# Mutating a minibinder against a bacterial universal stress protein

Target, a bacterial universal stress protein: MYKDILLAVDLAHENTQSNAVASAVAFAQQFDARLHLITVVPDFGMSIVGGFFPPDYEKKVLEKAKNDLHSFSGKAIPEGLAVQHIVGHGAAYREILRYAEETKCDLIVMASHRPEVSDHLIGPNTMKVVGHANCSVLVVRS

Starting binder: VIEDDDDDVSVSAETKKSRGKKRLEFSLRGDDDDDDRRIIMYAPPIDDDELLIIIKAAKKVLKIFKDSHQ

Predicted complex (target, then binder):
């Protein structure tokens, strides 16, 4: 039933991702699914016009995120799984939803950064993904 | 309300106005006091056969969490 699973990872807080990764791996193994690992680089905290900062600044940030995602994946994901790596840029929930549609994922796996898993204690990006996704969303406690 | 007789997994389901999704909570029986031993799925409508397969995957995940607790 699940064939393409999107796993959202927060590379700034790698130590909180292990349960979500383990859940996504277990589901991918159970269903023989392809994993799509996504990390989202947030917008910068200031108005940046590309021609006013070094013209390749955003390219360098995204390339670093790609390298960091591949490094994380090599440590965290068993070799027997098919894995695609995705770097989004912008609002986390929007990029997660967009790539889930583009890659035709039927499951999204996300960590909850809050200690309790109730609707009013789930983080804002997770709530927006749950509310707007057209597929199943698995929320895993950090 | 869907009840499943899988000995190791308790399933609680509620209908939520979250774009037509159900909230499914999975836990191991006998360990429901530990918040680390729950996972939550928000799913579009699923049939009983699909639910059984999801429960099997959730059981595997929950047992991994229990074993890695060591």
């Amino acid at each position: 039933m699940y064939k393409d699973i999107l796993l959202a990872v927060d590379l700034a807080h790698e130590n909180t991702q292990s349960n979500a990764v383990a859940s996504a791996v277990a589901f991918a193994q159970q269903f023989d699914a392809r994993l799509h690992l996504i990390t989202v680089v947030p917008d910068f905290g200031m108005s940046i016009v590309g021609g006013f900062f070094p013209p390749d600044y955003e390219k360098k940030v995204l390339e670093k995120a790609k390298n960091d995602l591949h490094s994380f994946s090599g440590k965290a994901i068993p070799e027997g799984l098919a894995v695609q790596h995705i770097v989004g840029h912008g609002a986390a929930y929007r990029e997660i939803l967009r790539y889930a549609e583009e890659t035709k994922c039927d499951l999204i796996v996300m960590a909850s950064h809050r200690p309790e898993v109730s609707d009013h204690l789930i983080g804002p990006n997770t709530m927006k993904v749950v509310g707007h996704a057209n597929c199943s969303v698995l929320v895993v406690r950090s | 309300v869907i009840e499943d007789d899988d000995d190791d997994v308790s399933v609680s389901a509620e209908t939520k106005k979250s774009r037509g999704k159900k909230r499914l909570e999975f836990s191991l029986r006998g360990d429901d006091d530990d918040d680390d031993r729950r996972i939550i799925m928000y799913a579009p409508p699923i049939d009983d056969d699909e639910l059984l397969i999801i429960i099997k995957a959730a059981k595997k995940v929950l047992k991994i969490f229990k074993d890695s607790h060591q």

All structures and binding outcomes here came from predicted models of the complex, and none was measured.

## Step 1: A43V

With A43V adopted, the binder was predicted to hold the target about as tightly as before. Both side chains at this position in the binder's strand only grazed target Ser136, so the extra methyl groups apparently found little to bury. The starting design remained the baseline.

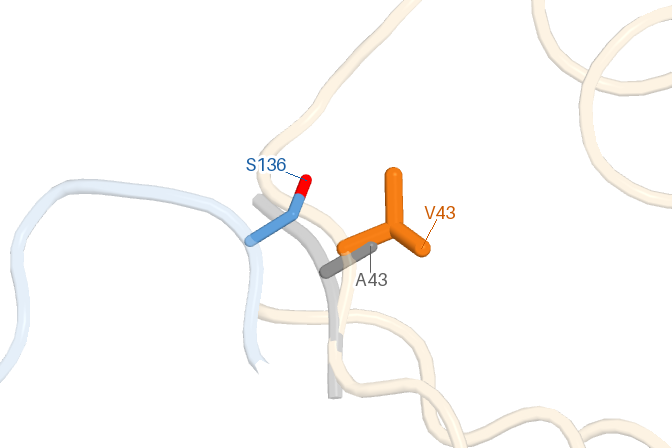
A43V beside target Ser136, with the old side chain gray, the new one orange and target residues blue. These views use one predicted model apiece and draw its polar contacts as dashes; the text goes by what most predictions agree on, which may be fewer bonds.

## Step 2: V1G/I53A

When V1G/I53A was made, the modelled binder bound better. Binder position 1 had no stable target contact either way. In the helix, Ala53 kept the isoleucine's contact with target Phe31 and added a backbone hydrogen bond to target Gln30. A smaller side chain may have let the helix settle closer, though the mutations were not tested separately. The pair entered the baseline.

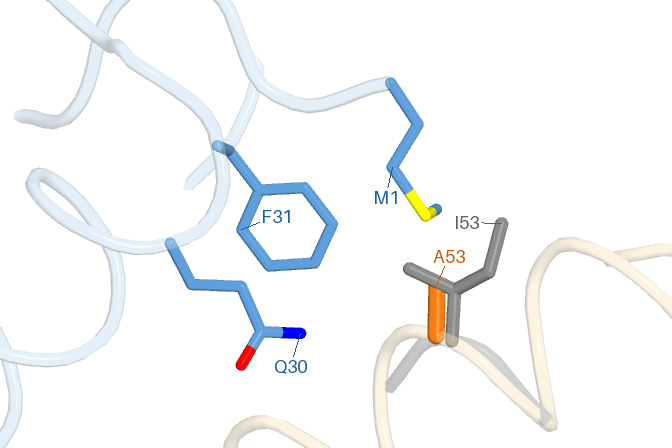
I53A with target Met1, Gln30 and Phe31.

## Step 3: M41L/E50L

Note: M41L/E50L was expected to leave the complex essentially unchanged. In the binder's strand, Met41 had reached target Tyr2, Phe27, Ser136 and Leu138, whereas the shorter leucine retained only Leu138. In the helix, Leu50 kept the glutamate's contact with target Met1 and added Tyr2 and Phe31. Hydrophobic gains and losses may have cancelled. Neither mutation was kept.

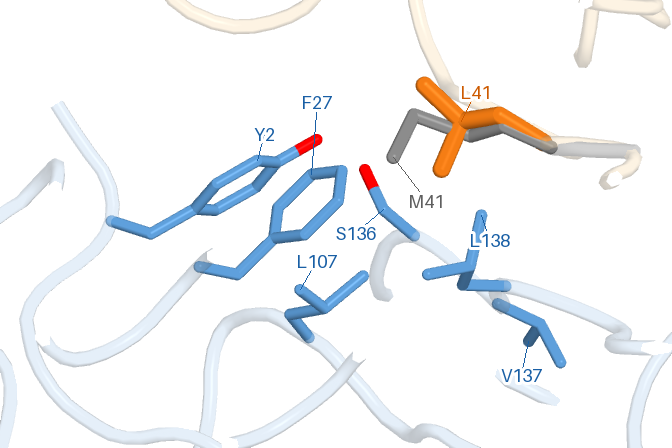
M41L among target Tyr2, Phe27, Leu107, Ser136 and Leu138.

## Step 4: D36G

The predicted hold on the target was much the same with D36G. Binder loop residue Asp36 had formed a salt bridge with target Arg141, which glycine merely brushed. The binder helix also lost its backbone hydrogen bonds to target Gln30, so neither interaction appeared essential. The baseline stood.

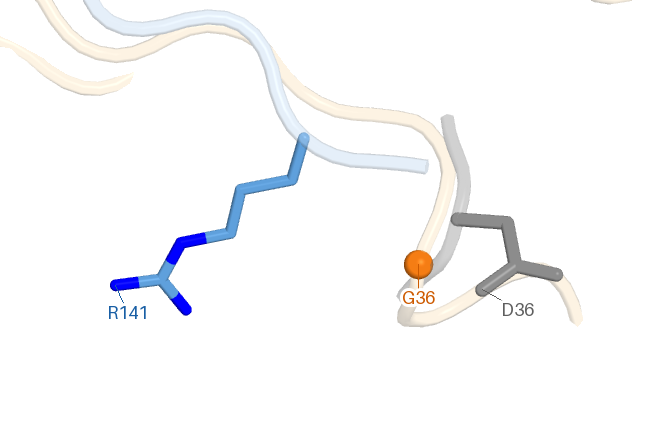
D36G near target Arg141.

## Step 5: M41W

Once M41W was made, computed binding was far worse. Binder Trp41 still met target Tyr2, Ser136 and Leu138 but traded Phe27 for Leu107, and binder Lys56 and Ala57 lost interactions with target Gln30. Leucine had also given up Phe27, so that loss alone was an unlikely cause. More plausibly, the rigid indole was too bulky and disturbed the neighboring helix. Met41 stayed.

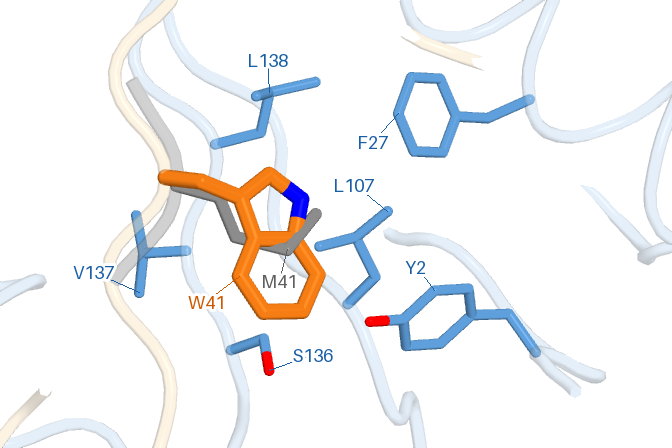
M41W with target Tyr2, Phe27, Leu107, Ser136 and Leu138.

## Step 6: R19L/M41F

Note: R19L/M41F was expected to make little difference to the complex. In a binder loop, Arg19 had rested against target Gly131, while leucine only skimmed Val130 and Gly131. Binder Phe41 preserved methionine's contacts, including target Phe27, and added Leu107. This hydrophobic site seemed to have room for a ring smaller than tryptophan's. The pair was not carried forward.

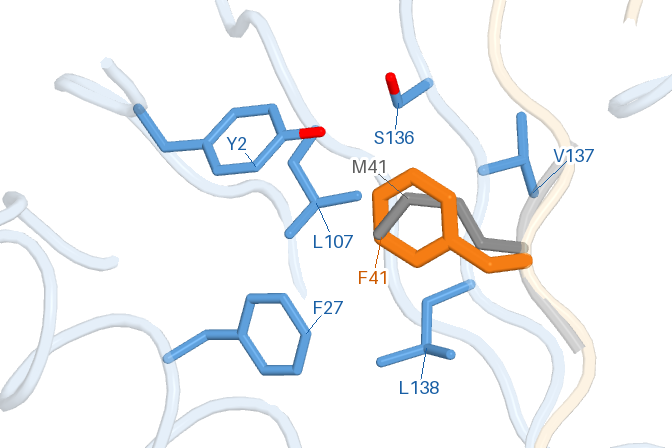
M41F with target Tyr2, Phe27, Leu107, Ser136 and Leu138.

## Step 7: I40S/K56Y

With I40S/K56Y, the target was predicted to be held far more weakly, and the binder could not be placed reliably. In the baseline, binder Ile40 had paired backbone to backbone with target Val139, and Lys56 had lain against target Gln30. Serine favors strands less than isoleucine does, and tyrosine may have crowded the helix contact, but the cause remained unresolved. Both were discarded.

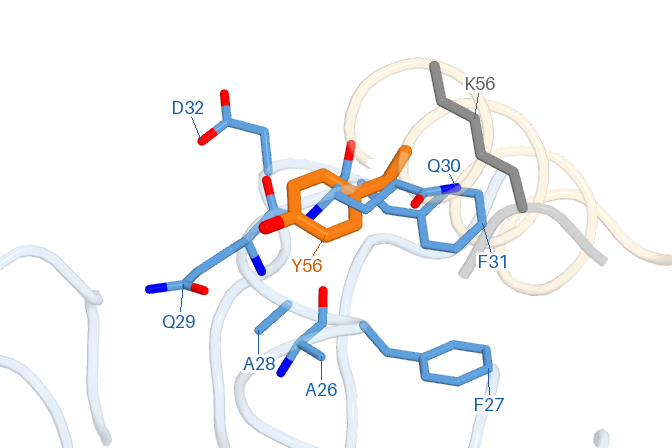
K56Y laid onto the earlier design's pose, near target Phe27, Gln30 and Phe31.

## Step 8: F65M

After F65M, the modelled binder bound about equally well. Late in the binder's helix, Phe65 had touched target Asn19 and Val140, and methionine kept only Asn19. Elsewhere, binder Asp36 gained a salt bridge with target Arg114, and binder Ile54 reached target Phe27. The aromatic ring appeared dispensable, but the baseline retained it.

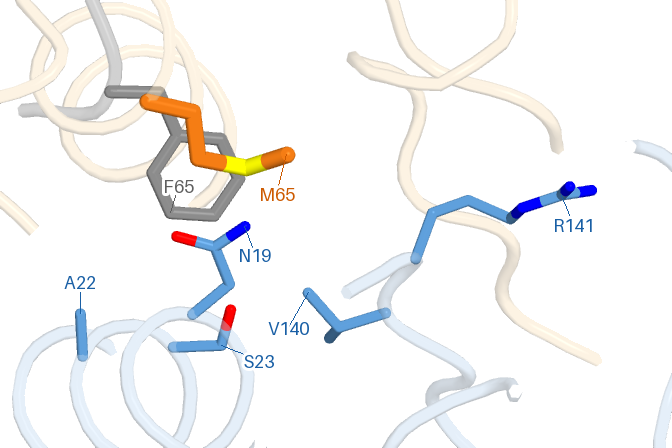
F65M with target Asn19, Ser23 and Val140.

## Step 9: Y42W

Note: Y42W was expected to leave the strength of the complex about the same. Binder Trp42 preserved the backbone hydrogen bond to target Val137 and the contact with Val130, but lost Val139. Adjacent strand side chains point opposite ways, which may explain why tryptophan fitted here better than at position 41. Tyr42 stayed.

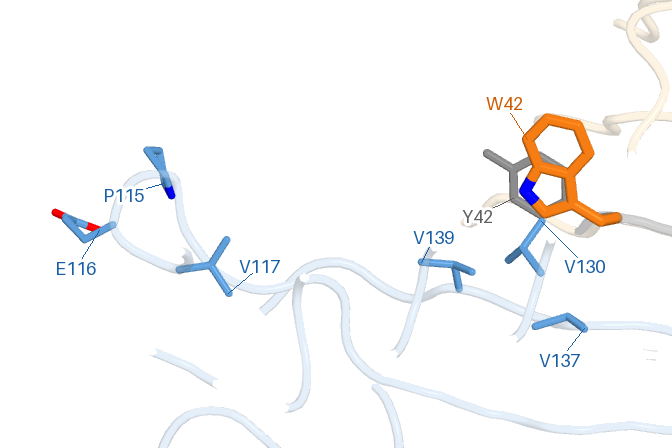
Y42W with target Val130, Val137 and Val139.

## Step 10: A43K/I54E

Adopting A43K/I54E greatly weakened the predicted hold on the target and left no dependable binding pose. Binder Ala43 had sat loosely beside target Ser136, while Ile54 in the helix had covered target Met1 and Tyr2. Burying glutamate against such nonpolar groups would be costly, although the lysine could also have interfered. The baseline was unchanged.

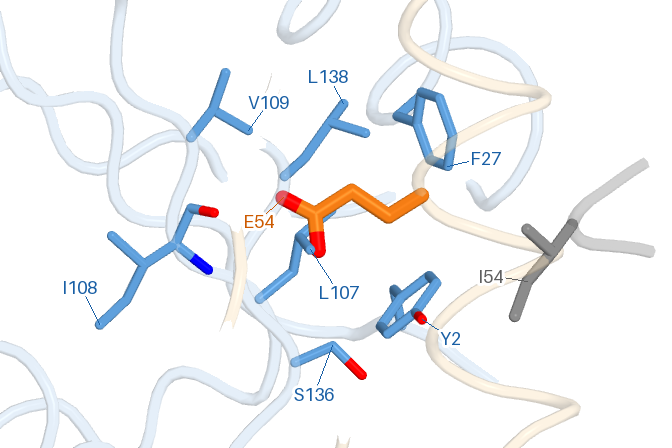
I54E laid onto the earlier design's pose, with target Tyr2, Phe27, Leu107 and Leu138.

## Step 11: I40M

With I40M made, computed binding was about as good as before. Binder Met40 kept the backbone hydrogen bond to target Val139 and added side-chain contact with it. The extra contact brought no evident benefit, suggesting that this position contributed mainly through its backbone. Ile40 was retained.

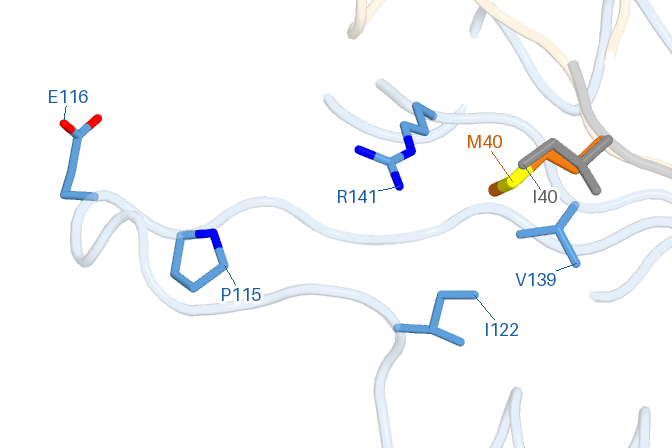
I40M with target Pro115, Ile122, Val139 and Arg141.

## Step 12: D35S

Note: D35S was expected to strengthen the complex. Binder loop residue Asp35 had made no lasting target contact, and serine touched target Arg141 only lightly. Nearby, binder Arg38 came to rest against Arg141, while Met41 lost target Ser136. Removing a charge from this run of aspartates may have helped the loop settle, but the contacts gave no firm explanation. D35S joined the baseline.

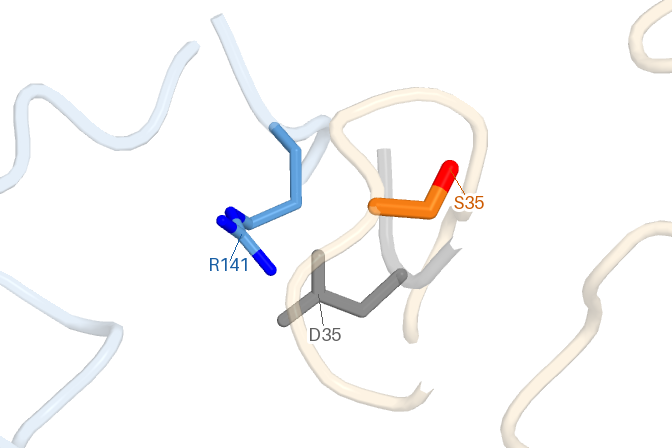
D35S near target Arg141.

## Step 13: K56H/A57R

The predicted grip on the target fell sharply with K56H/A57R, and no trustworthy complex emerged. Binder Lys56 had leaned on target Gln30, while Ala57 had sat against target Phe27 with its backbone hydrogen-bonded to Gln30. A long, charged arginine probably suited this close helix contact poorly, though histidine's share was unknown. Neither was kept.

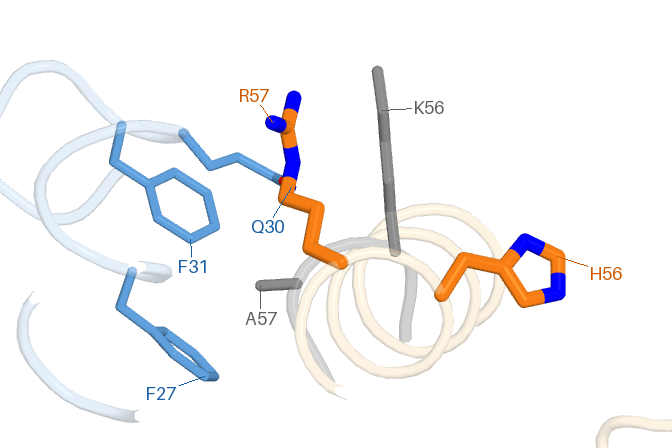
K56H/A57R laid onto the earlier design's pose, with target Phe27, Gln30 and Phe31.

## Step 14: Y42L/A57F

When Y42L/A57F was made, modelled binding was much worse and the binder's placement became uncertain. Binder Tyr42 had covered target Val130 and Val139 while pairing with the Val137 backbone, and leucine offered less surface. Phenylalanine, like arginine, may have been too large for Ala57's place against target Phe27. Either mutation could have been responsible, and the baseline stood.

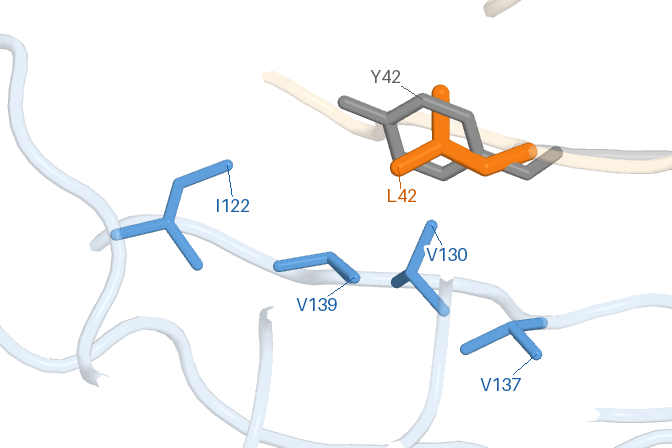
Y42L with target Ile122, Val130, Val137 and Val139.

## Step 15: K16Y/A58G

Note: K16Y/A58G was expected to give a stronger complex. Binder loop residue Lys16 had lacked a stable partner, whereas tyrosine lay against target Val130. Helix position 58 only grazed target Phe27 before and after. Binder Arg19 lost its contact with target Gly131, and binder Lys21 lost its hydrogen bonds to the target's Val130 and Ala133 backbone. The new hydrophobic contact plausibly outweighed these losses, though neither mutation was isolated. Both entered the baseline.

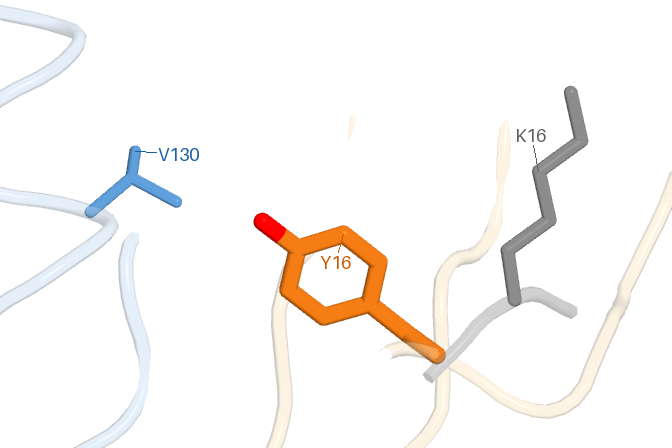
K16Y beside target Val130, with the old binder laid onto the new pose.

## Step 16: I40T/V61A

With I40T/V61A adopted, the target was predicted to be held far less tightly. Binder Thr40 preserved the backbone bond to target Val139. In the binder's helix, Val61 had spanned target Ser23 and Phe27, but alanine reached only Ser23, perhaps leaving a gap. Binder Tyr16 also lost target Val130, and binder Asp36 lost target Arg114 and Ser142. The pair was dropped.

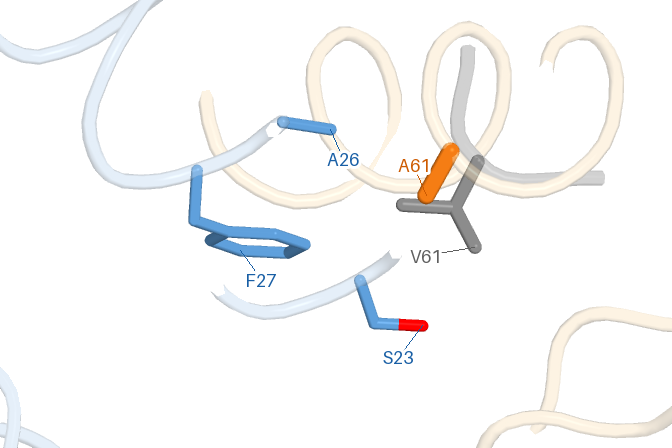
V61A with target Ser23, Ala26 and Phe27.

## Step 17: I40T

When I40T was made alone, computed binding matched the baseline closely. Threonine, branched like isoleucine and well suited to strands, again kept the binder paired with target Val139. This pointed to V61A, alone or in combination, as the source of the previous step's loss. The baseline kept Ile40.

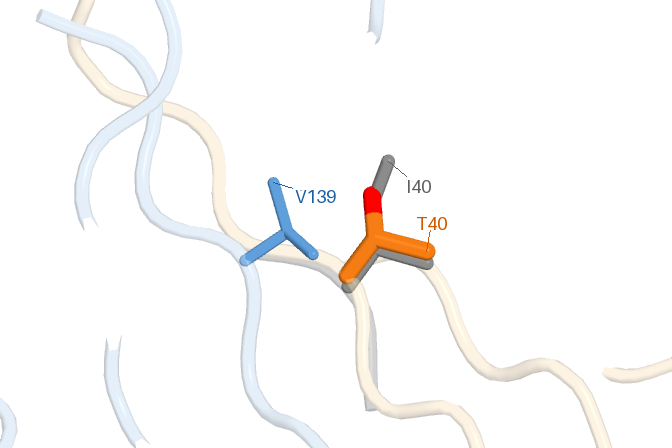
I40T beside target Val139.

## Step 18: R19A

Note: R19A was expected to leave the complex much as it was. Binder Arg19 no longer had a stable target contact, and alanine made none, so the trimmed side chain apparently had little to contribute. The mutation was not adopted.

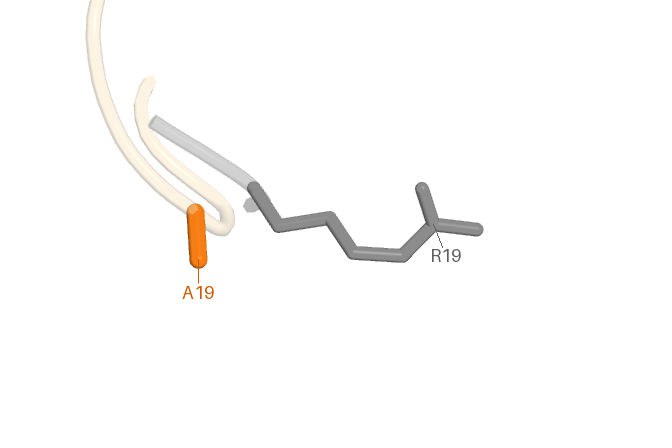
R19A, with no target residue close enough to be drawn.

## The final design

The best design was the baseline from step 15, carrying V1G/K16Y/D35S/I53A/A58G. It was predicted to bind far better than the start, with a confidently modelled interface.

Final binder: GIEDDDDDVSVSAETYKSRGKKRLEFSLRGDDDDSDRRIIMYAPPIDDDELLAIIKAGKKVLKIFKDSHQ

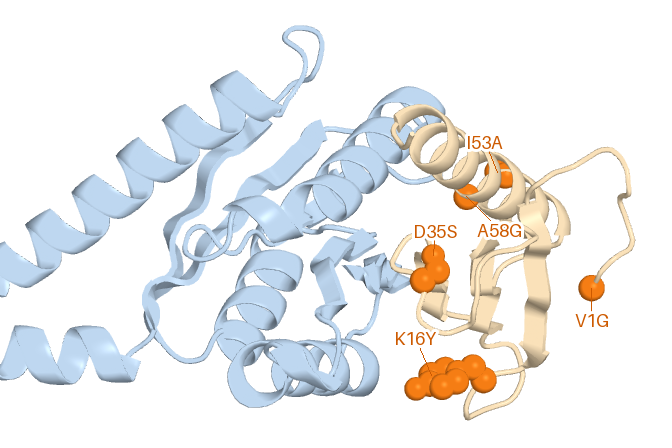
The whole final complex, with the target pale blue, the binder pale orange and side chains that differ from the start as orange spheres.

## What the predictions favored

The models favored a binder strand, residues 38 to 42, paired with the target's backbone at Val137, Val139 and Arg141. Binder Ile39 covered target Leu138 and Val140, and position 40 accepted isoleucine, methionine or threonine. Position 41 suited methionine, with leucine or phenylalanine tolerated in double mutants, while position 42 took tyrosine or tryptophan against target Val130.

They also favored a closely fitting binder helix over target Met1, Tyr2, Ser23, Phe27, Gln30 and Phe31. It carried small residues at 53 and 57, branched hydrophobic ones at 54 and 61, and phenylalanine or methionine at 65. In the binder's loops, serine at 35 improved predicted binding, as did tyrosine at 16 together with A58G.

The clearest thing to avoid was tryptophan at binder position 41, followed by alanine at 61. Charge at 43 or 54, bulk at 57, serine at 40, leucine at 42 and rings at 56 also warranted caution, though each was tried only alongside another mutation.